# Nanobody substitutions against a Natrialbaceae glutamine cyclotransferase

Target, glutamine cyclotransferase from Natrialbaceae: MPDLSIEDNKLTSDSNEITFDYEIEDVIECDSVIVVRLGIPPDEAHNRNVVGIDKTGARRWTIPESPLGSVEDNPYMGLSLRDGELWVGDWRGWTHRVDPETGELFEREFRK

Starting nanobody (numbered sequentially, like the target): EVQLVESGGGLVQAGGSLRLSCVASGIIRSNNAMAWYRQPPGNERDWVATIRRGKTKYADSVKGRFTVSRDNAKNTLYLQMNSLEPEDTATYYCWDFQNLIWGQGTLVTVSS

The predicted pose of the binder on its target:
């Protein structure tokens, strides 16, 4: 990520600085969208912890909660780009494919 | 390239104990979440326990009997299983949320 710099809860992109309410744990650049997964502290429950922002820092989307049911504390625990596909992982071991333009989930698999 | 290798499985009588280990061959960040899953014979893989930043979560079926822990210096995830029941019979898998990868599994068989 040649133009991105991460420092705790701050992301620097070119000359823009974006500050989040939580520590940044993963960042993936997808075309015109920067996808950021936030690390939720152990004593908080925050399930929509993945955001898509543009290069100016404007928020384009916030990921919906995992569709696999309701434990109160089920944030996304991983973020990966493989073969051009954006994936998130939840506490239950399911991975979900994410549309980087909209943040919507449209595929899922149990990782083998 | 990260690989996970589980070990410590075996045959044990009901009421017994086992300790499983999962050794990572690459660098996994200390704040990354790791988890144990299990696949009973003829069934789907079920979540067992997760550890992240010292916080642990357990499936209801194993609470009070199983303890997940992690030694970052040894790149090793542990699962201490006490008061084992025949229903705990399964192949146990280690999961790494940083790389979205599984280990190869270790078989635990609990006899009556």
């Amino acid at each position: 990520m040649p133009d991105l710099s991460i420092e705790d809860n701050k992301l620097t992109s070119d000359s823009n600085e974006i500050t989040f309410d939580y520590e940044i744990e993963d960042v993936i650049e997808c075309d015109s969208v920067i996808v950021v997964r936030l690390g939720i502290p152990p004593d908080e429950a925050h399930n929509r912890n993945v955001v898509g922002i543009d290069k100016t820092g404007a928020r384009r989307w916030t990921i919906p909660e995992s569709p696999l049911g309701s434990v109160e504390d089920n944030p996304y625990m991983g973020l990966s780009l493989r073969d051009g596909e954006l994936w998130v992982g939840d506490w239950r071991g399911w991975t979900h494919r994410v549309d980087p333009e909209t943040g919507e989930l449209f595929e899922r698999e149990f990782r083998k | 390239e990260v690989q996970l290798v589980e070990s410590g499985g075996g045959l044990v009588q009901a009421g017994g104990s086992l300790r499983l280990s999962c050794v990572a061959s690459g660098i996994i960040r200390s704040n990354n979440a790791m988890a144990w899953y299990r696949q009973p014979p003829g069934n789907e893989r079920d979540w067992v326990a997760t550890i992240r930043r010292g916080k642990t979560k357990y499936a209801d079926s194993v609470k009070g009997r199983f303890t997940v822990s992690r030694d970052n210096a040894k790149n090793t995830l542990y699962l201490q299983m006490n008061s084992l029941e025949p229903e705990d019979t399964a192949t146990y898998y280690c999961w790494d949320f940083q790389n979205l990868i599984w280990g190869q599994g270790t078989l635990v068989t609990v006899s009556s």

The structures and effects on binding described here are a prediction model's estimates, and none was measured.

## CDR2 and the flank of CDR3

The first design carried K55Y in the binder's CDR2 and was predicted to bind about as well as the start. Lysine had formed a salt bridge with target D73 and a hydrogen bond to the backbone of target P42. Tyrosine only rested against P42, and it was not kept.

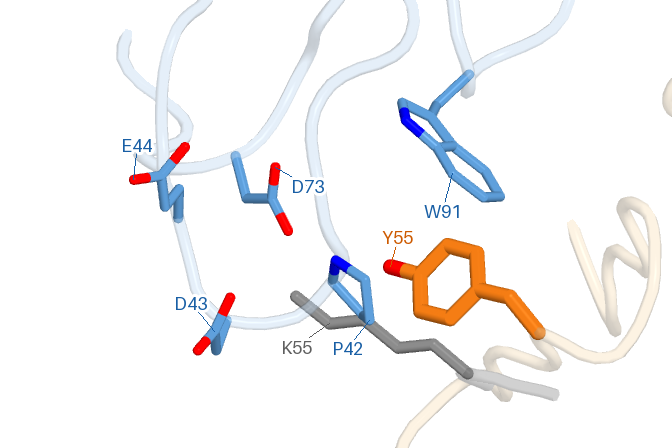
K55Y near target P42, D73 and W91, with the old side chain gray, the new one orange and target residues blue. Only one of the repeated predictions is pictured each time, with dashes for its possible hydrogen bonds; the text goes by what most predictions agree on, which may be fewer bonds.

N99E, in CDR3, was predicted to be harmless. Asparagine had no stable partner, and glutamate only grazed target S80 and R82, forming no salt bridge with the arginine. The binder kept N99.

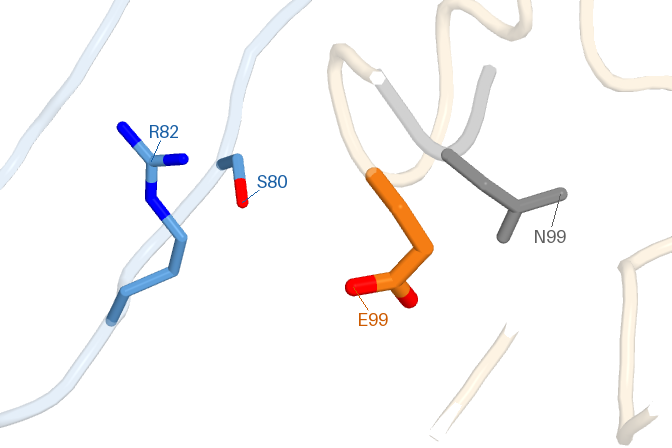
N99E beside target S80 and R82.

With K55I, the prediction again hardly moved. Like tyrosine, isoleucine touched target P42 but gave up both polar bonds, which apparently mattered little in the starting design. Lysine stayed.

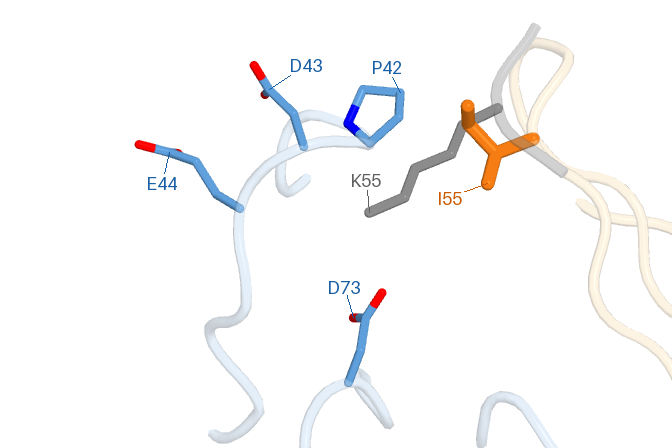
K55I near target P42, D43, E44 and D73.

The CDR3 substitution I101L was predicted to be tolerated, without benefit, and was dropped. Isoleucine made no lasting contact and its isomer merely brushed target R111, suggesting a peripheral position.

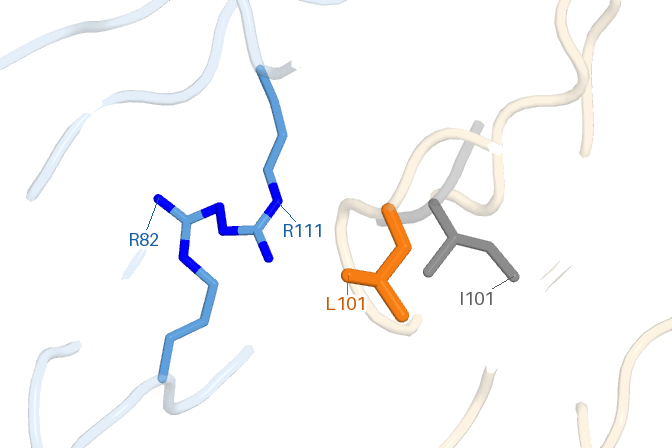
I101L near target R82 and R111.

## The target's strands and the region around W91

L100W came out ahead in the prediction. Leucine at this CDR3 position had touched target S80 and T95, while tryptophan also reached G78, R82, W87 and V88. Its broad, flat ring probably covered more of these strands, where small residues such as glycine and serine leave room. Elsewhere, binder K55 gained contact with target W91. This became the best design so far.

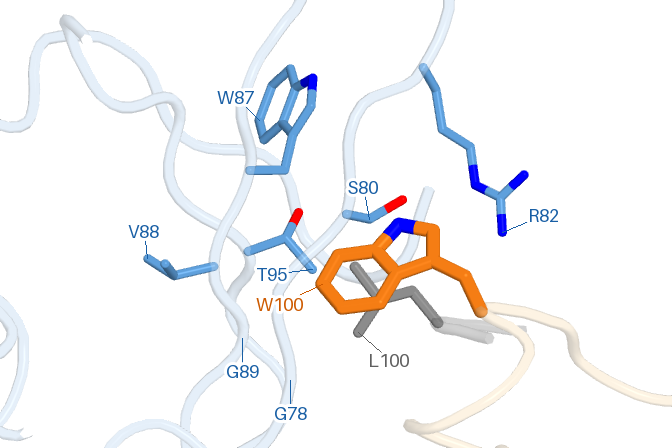
L100W among target G78, S80, R82, W87, V88 and T95.

Combining K55Y and K57E in CDR2 was predicted to be severely damaging, and both were discarded. The two lysines had each contacted target D73 and W91, but the variant could not be placed reliably on the target. A glutamate near the acidic D73 may have been repelled, although its effect could not be separated from the tyrosine's.

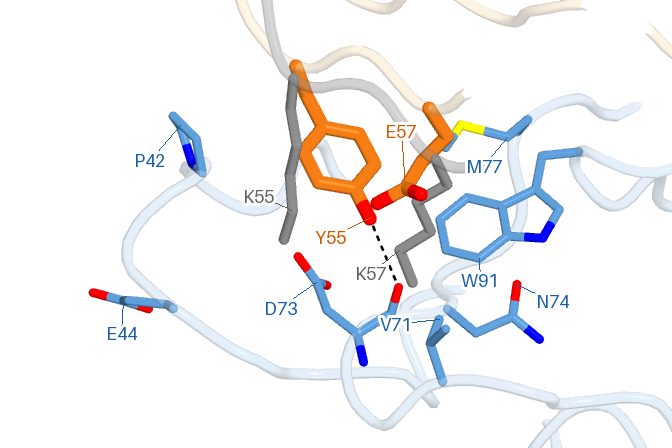
K55Y and K57E near target P42, E44, D73 and W91.

T50Y, also in CDR2, gave a poorer predicted binder and was not adopted. Threonine had lain against target W91 and hydrogen-bonded to its backbone. No dependable arrangement emerged with tyrosine, perhaps because the ring was too large for that space.

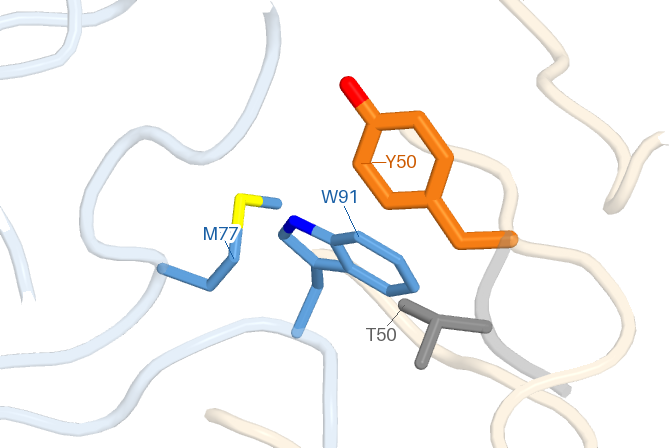
T50Y beside target M77 and W91.

## CDR1, CDR2 and the aromatic contacts of CDR3

In CDR1, N31H was expected neither to help nor to hurt. Asparagine had skimmed target E23 and E25, and histidine settled against E25. That closer contact with the acidic patch brought no evident gain, so N31 remained.

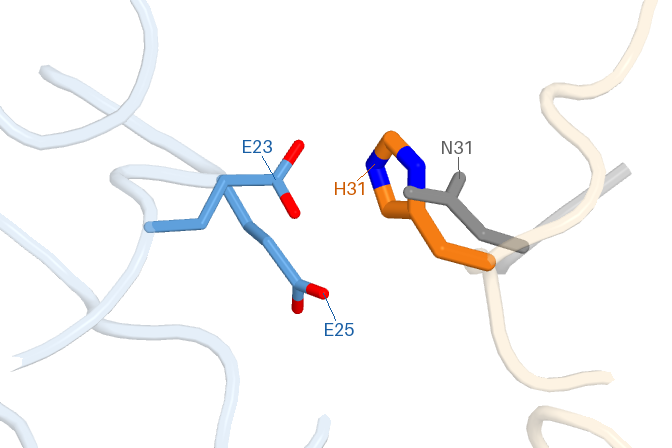
N31H beside target E23 and E25.

N99S was predicted to be harmless too, and was left out. Neither asparagine nor serine held a consistent target contact, fitting the earlier indifference to glutamate here.

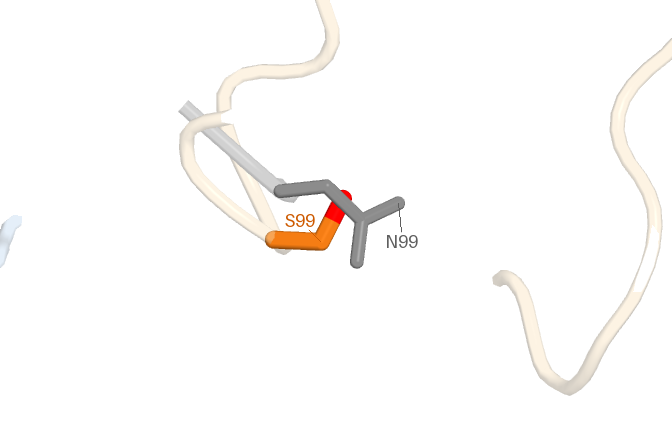
N99S, with no target residue close enough to be drawn.

F97Y, in CDR3, was predicted to be advantageous. Phenylalanine had lain across target M77, G78, G89 and D90, a surface whose glycines let a ring approach the backbone. Tyrosine preserved all of this and added a hydrogen bond to the D90 backbone, the likely source of the gain. It joined W100 in the best design so far.

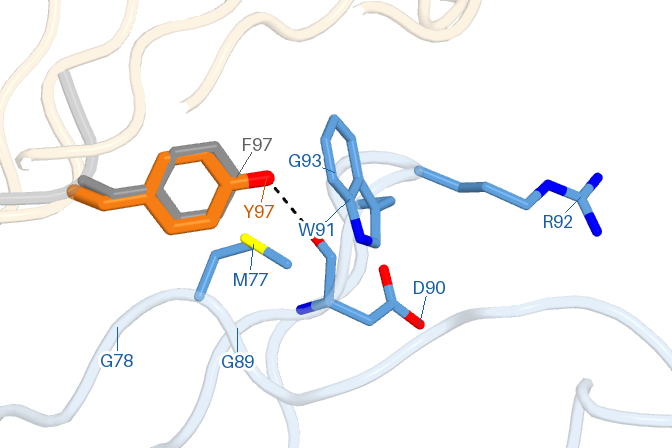
F97Y against target M77, G78, G89 and D90.

The design with K55F fell behind in the prediction and was set aside. Phenylalanine still touched target P42 but lost lysine's hydrogen bond there, its salt bridge with D73 and its contact with W91. The earlier single substitutions at 55 had been tolerated before lysine reached W91, so the cost may have depended on the surrounding design as well as on the replacement.

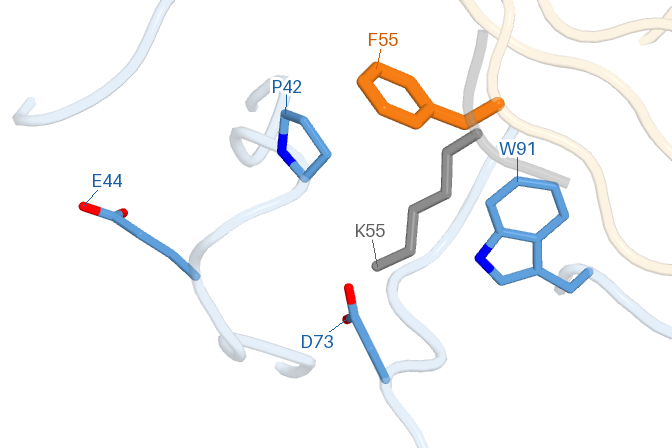
K55F near target P42, E44, D73 and W91.

A33V in CDR1 made no real difference to predicted binding. Both alanine and valine touched target M77, so the extra bulk fitted but found no new partner. Despite some shifts in polar contacts elsewhere, it was not carried forward.

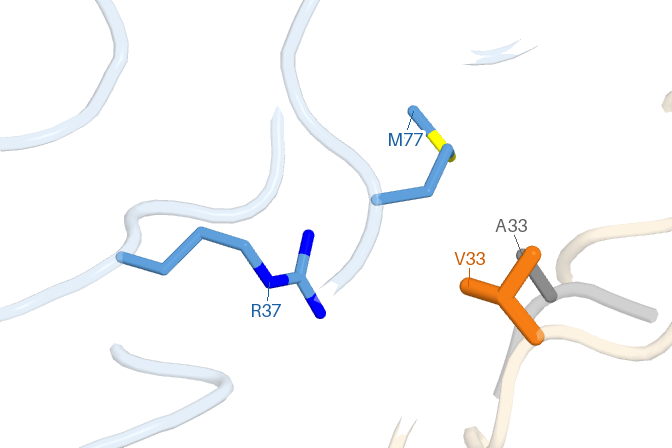
A33V beside target R37 and M77.

Together, R53K in CDR2 and Y97F came out level in the prediction with the best design so far, which stayed unchanged. Lysine retained arginine's salt bridge with target E25 and contact with P42, and added a salt bridge with E23. Phenylalanine kept the ring contacts but lost the hydrogen bond to target D90. Since tyrosine had earlier been favored, a gain at 53 may have offset a loss at 97.

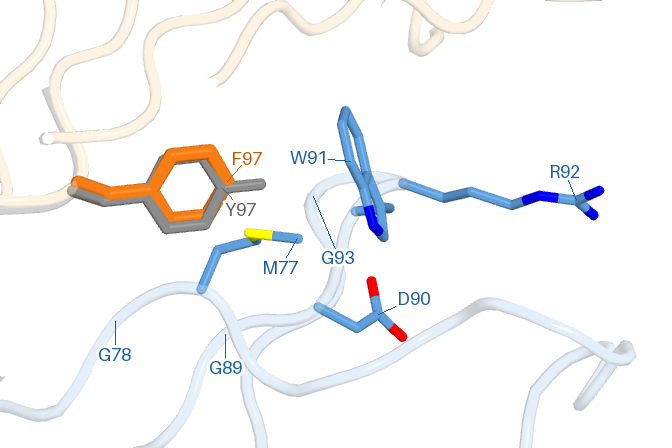
Y97F against target M77, G78, G89 and D90.

R53N with Y97L was expected to hurt badly, and neither was kept. The model found no convincing way to seat this binder. Asparagine lacked the charge that had paired with target E25, and leucine lacked the ring and hydroxyl that had engaged target M77, G78, G89 and D90. Either loss, or both, could have been responsible.

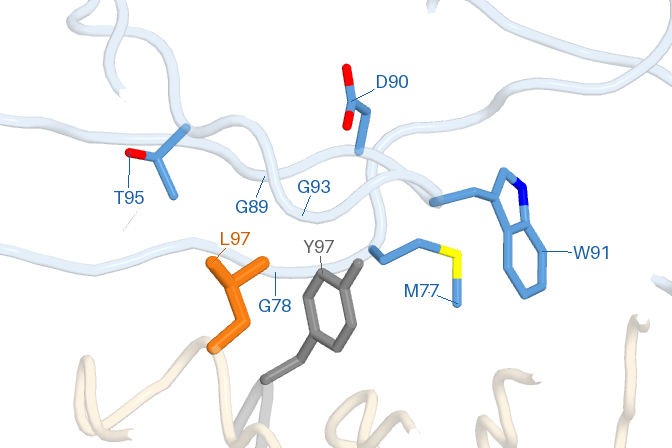
Y97L near target M77, G78, G89 and D90.

Y97V alone made a much poorer predicted binder, again with an uncertain placement. A short, branched valine presumably could neither cover the glycine-rich surface nor bond to target D90. With the leucine design, this pointed to a need for an aromatic ring at 97, and tyrosine stayed.

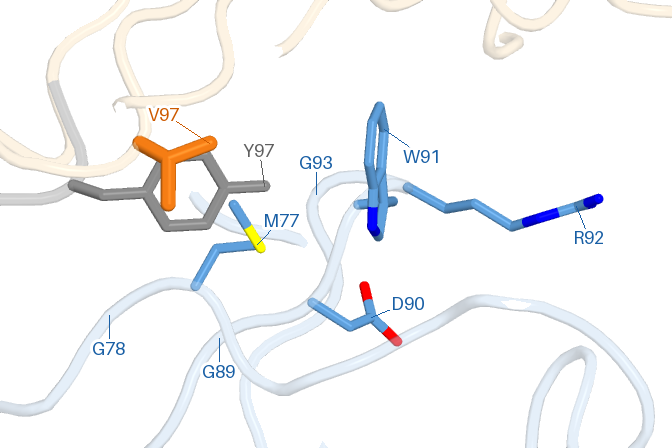
Y97V near target M77, G78, G89 and D90.

## CDR2 near target W91 and R92, and CDR3 near target R82

The CDR2 pair R53K and K57V came out far ahead in the prediction. K53 preserved arginine's salt bridge with target E25 and contact with P42. At 57, lysine had hydrogen-bonded to the backbone of target D73 and touched W91, whereas valine gave up that bond and nestled against both W91 and R92. The backbone of binder T50 also gained a hydrogen bond to target W91.

A compact, uncharged side chain may have suited the tryptophan and neighboring arginine better than lysine did. Neither substitution was tried alone, however, so the credit belonged to the pair. Both entered the best design so far.

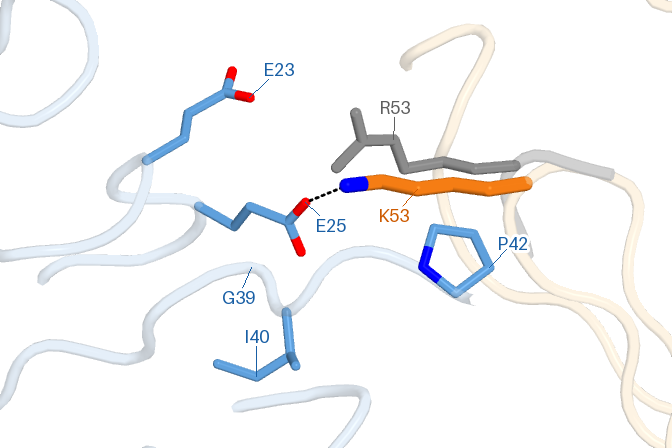
R53K near target E23, E25, I40 and P42.

In this new background, K55F was again predicted to be harmful. Phenylalanine kept only the contact with target P42, losing the polar bonds to P42 and D73 and the contact with W91. The new backbone hydrogen bond from binder T50 also disappeared. Lysine, which could apparently serve polar and nonpolar partners at once, was retained.

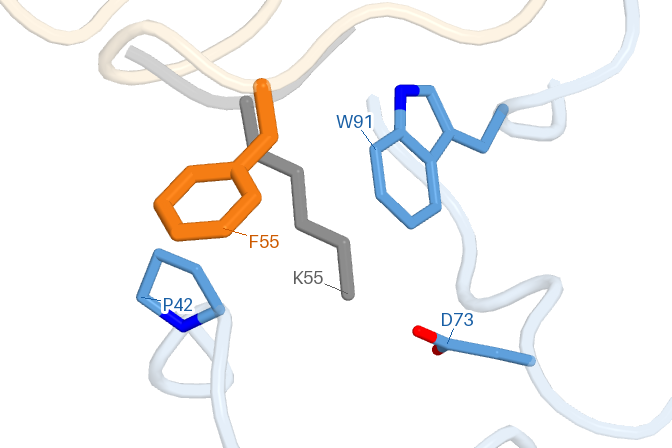
K55F near target P42, D73 and W91.

N99W with W100D was predicted to be very damaging and was not kept. The backbone of N99 had by then been hydrogen-bonded to target R82, but W99 found no stable contact. D100 formed salt bridges with target R82 and R111 in place of tryptophan's broad coverage of the strands, and the binder shifted position. The substitutions were not separated, but the earlier results at both positions suggested that losing W100 was the larger cost.

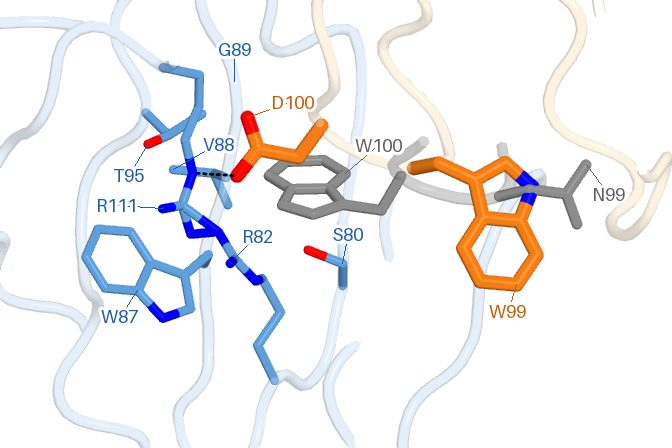
N99W and W100D near target S80, R82, W87, T95 and R111.

## What the predictions favor against this target

The best design overall carried R53K, K57V, F97Y and L100W. It was a far better predicted binder than the start, and its interface was modelled with confidence.

Final sequence: EVQLVESGGGLVQAGGSLRLSCVASGIIRSNNAMAWYRQPPGNERDWVATIRKGKTVYADSVKGRFTVSRDNAKNTLYLQMNSLEPEDTATYYCWDYQNWIWGQGTLVTVSS

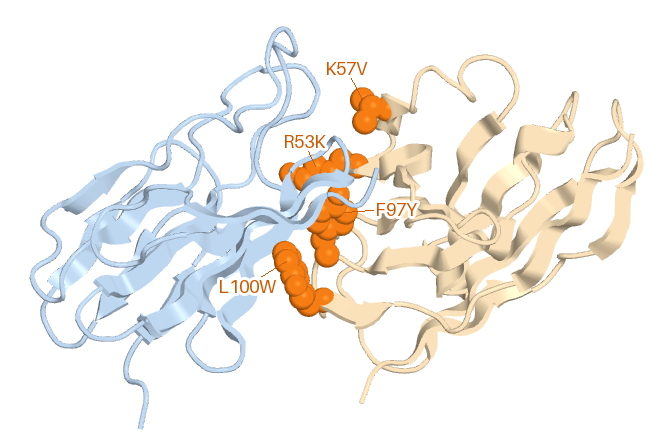
The final complex, with the target pale blue, the binder pale orange and side chains that differ from the start as orange spheres.

The predictions favored two aromatic side chains in CDR3: tryptophan at 100, spread over the strands around target S80, W87 and T95, and tyrosine at 97, covering target M77, G78 and G89 and bonding to the D90 backbone. In CDR2, they favored a small threonine at 50 against target W91, lysine at 55 reaching target P42, D73 and W91, and the combination of lysine at 53 near target E25 with valine at 57 against target W91 and R92. Binder positions 31, 33, 99 and 101 accepted the single substitutions tried without gaining from them.

The changes to avoid, on these predictions, were valine at 97, tyrosine at 50 and phenylalanine at 55. Glutamate at 57, asparagine at 53, leucine at 97 and aspartate at 100 were also suspect, though each appeared only within a damaging pair. Overall, the model favored broad ring contacts on the target's strands, supported by positive charges facing target E25 and D73.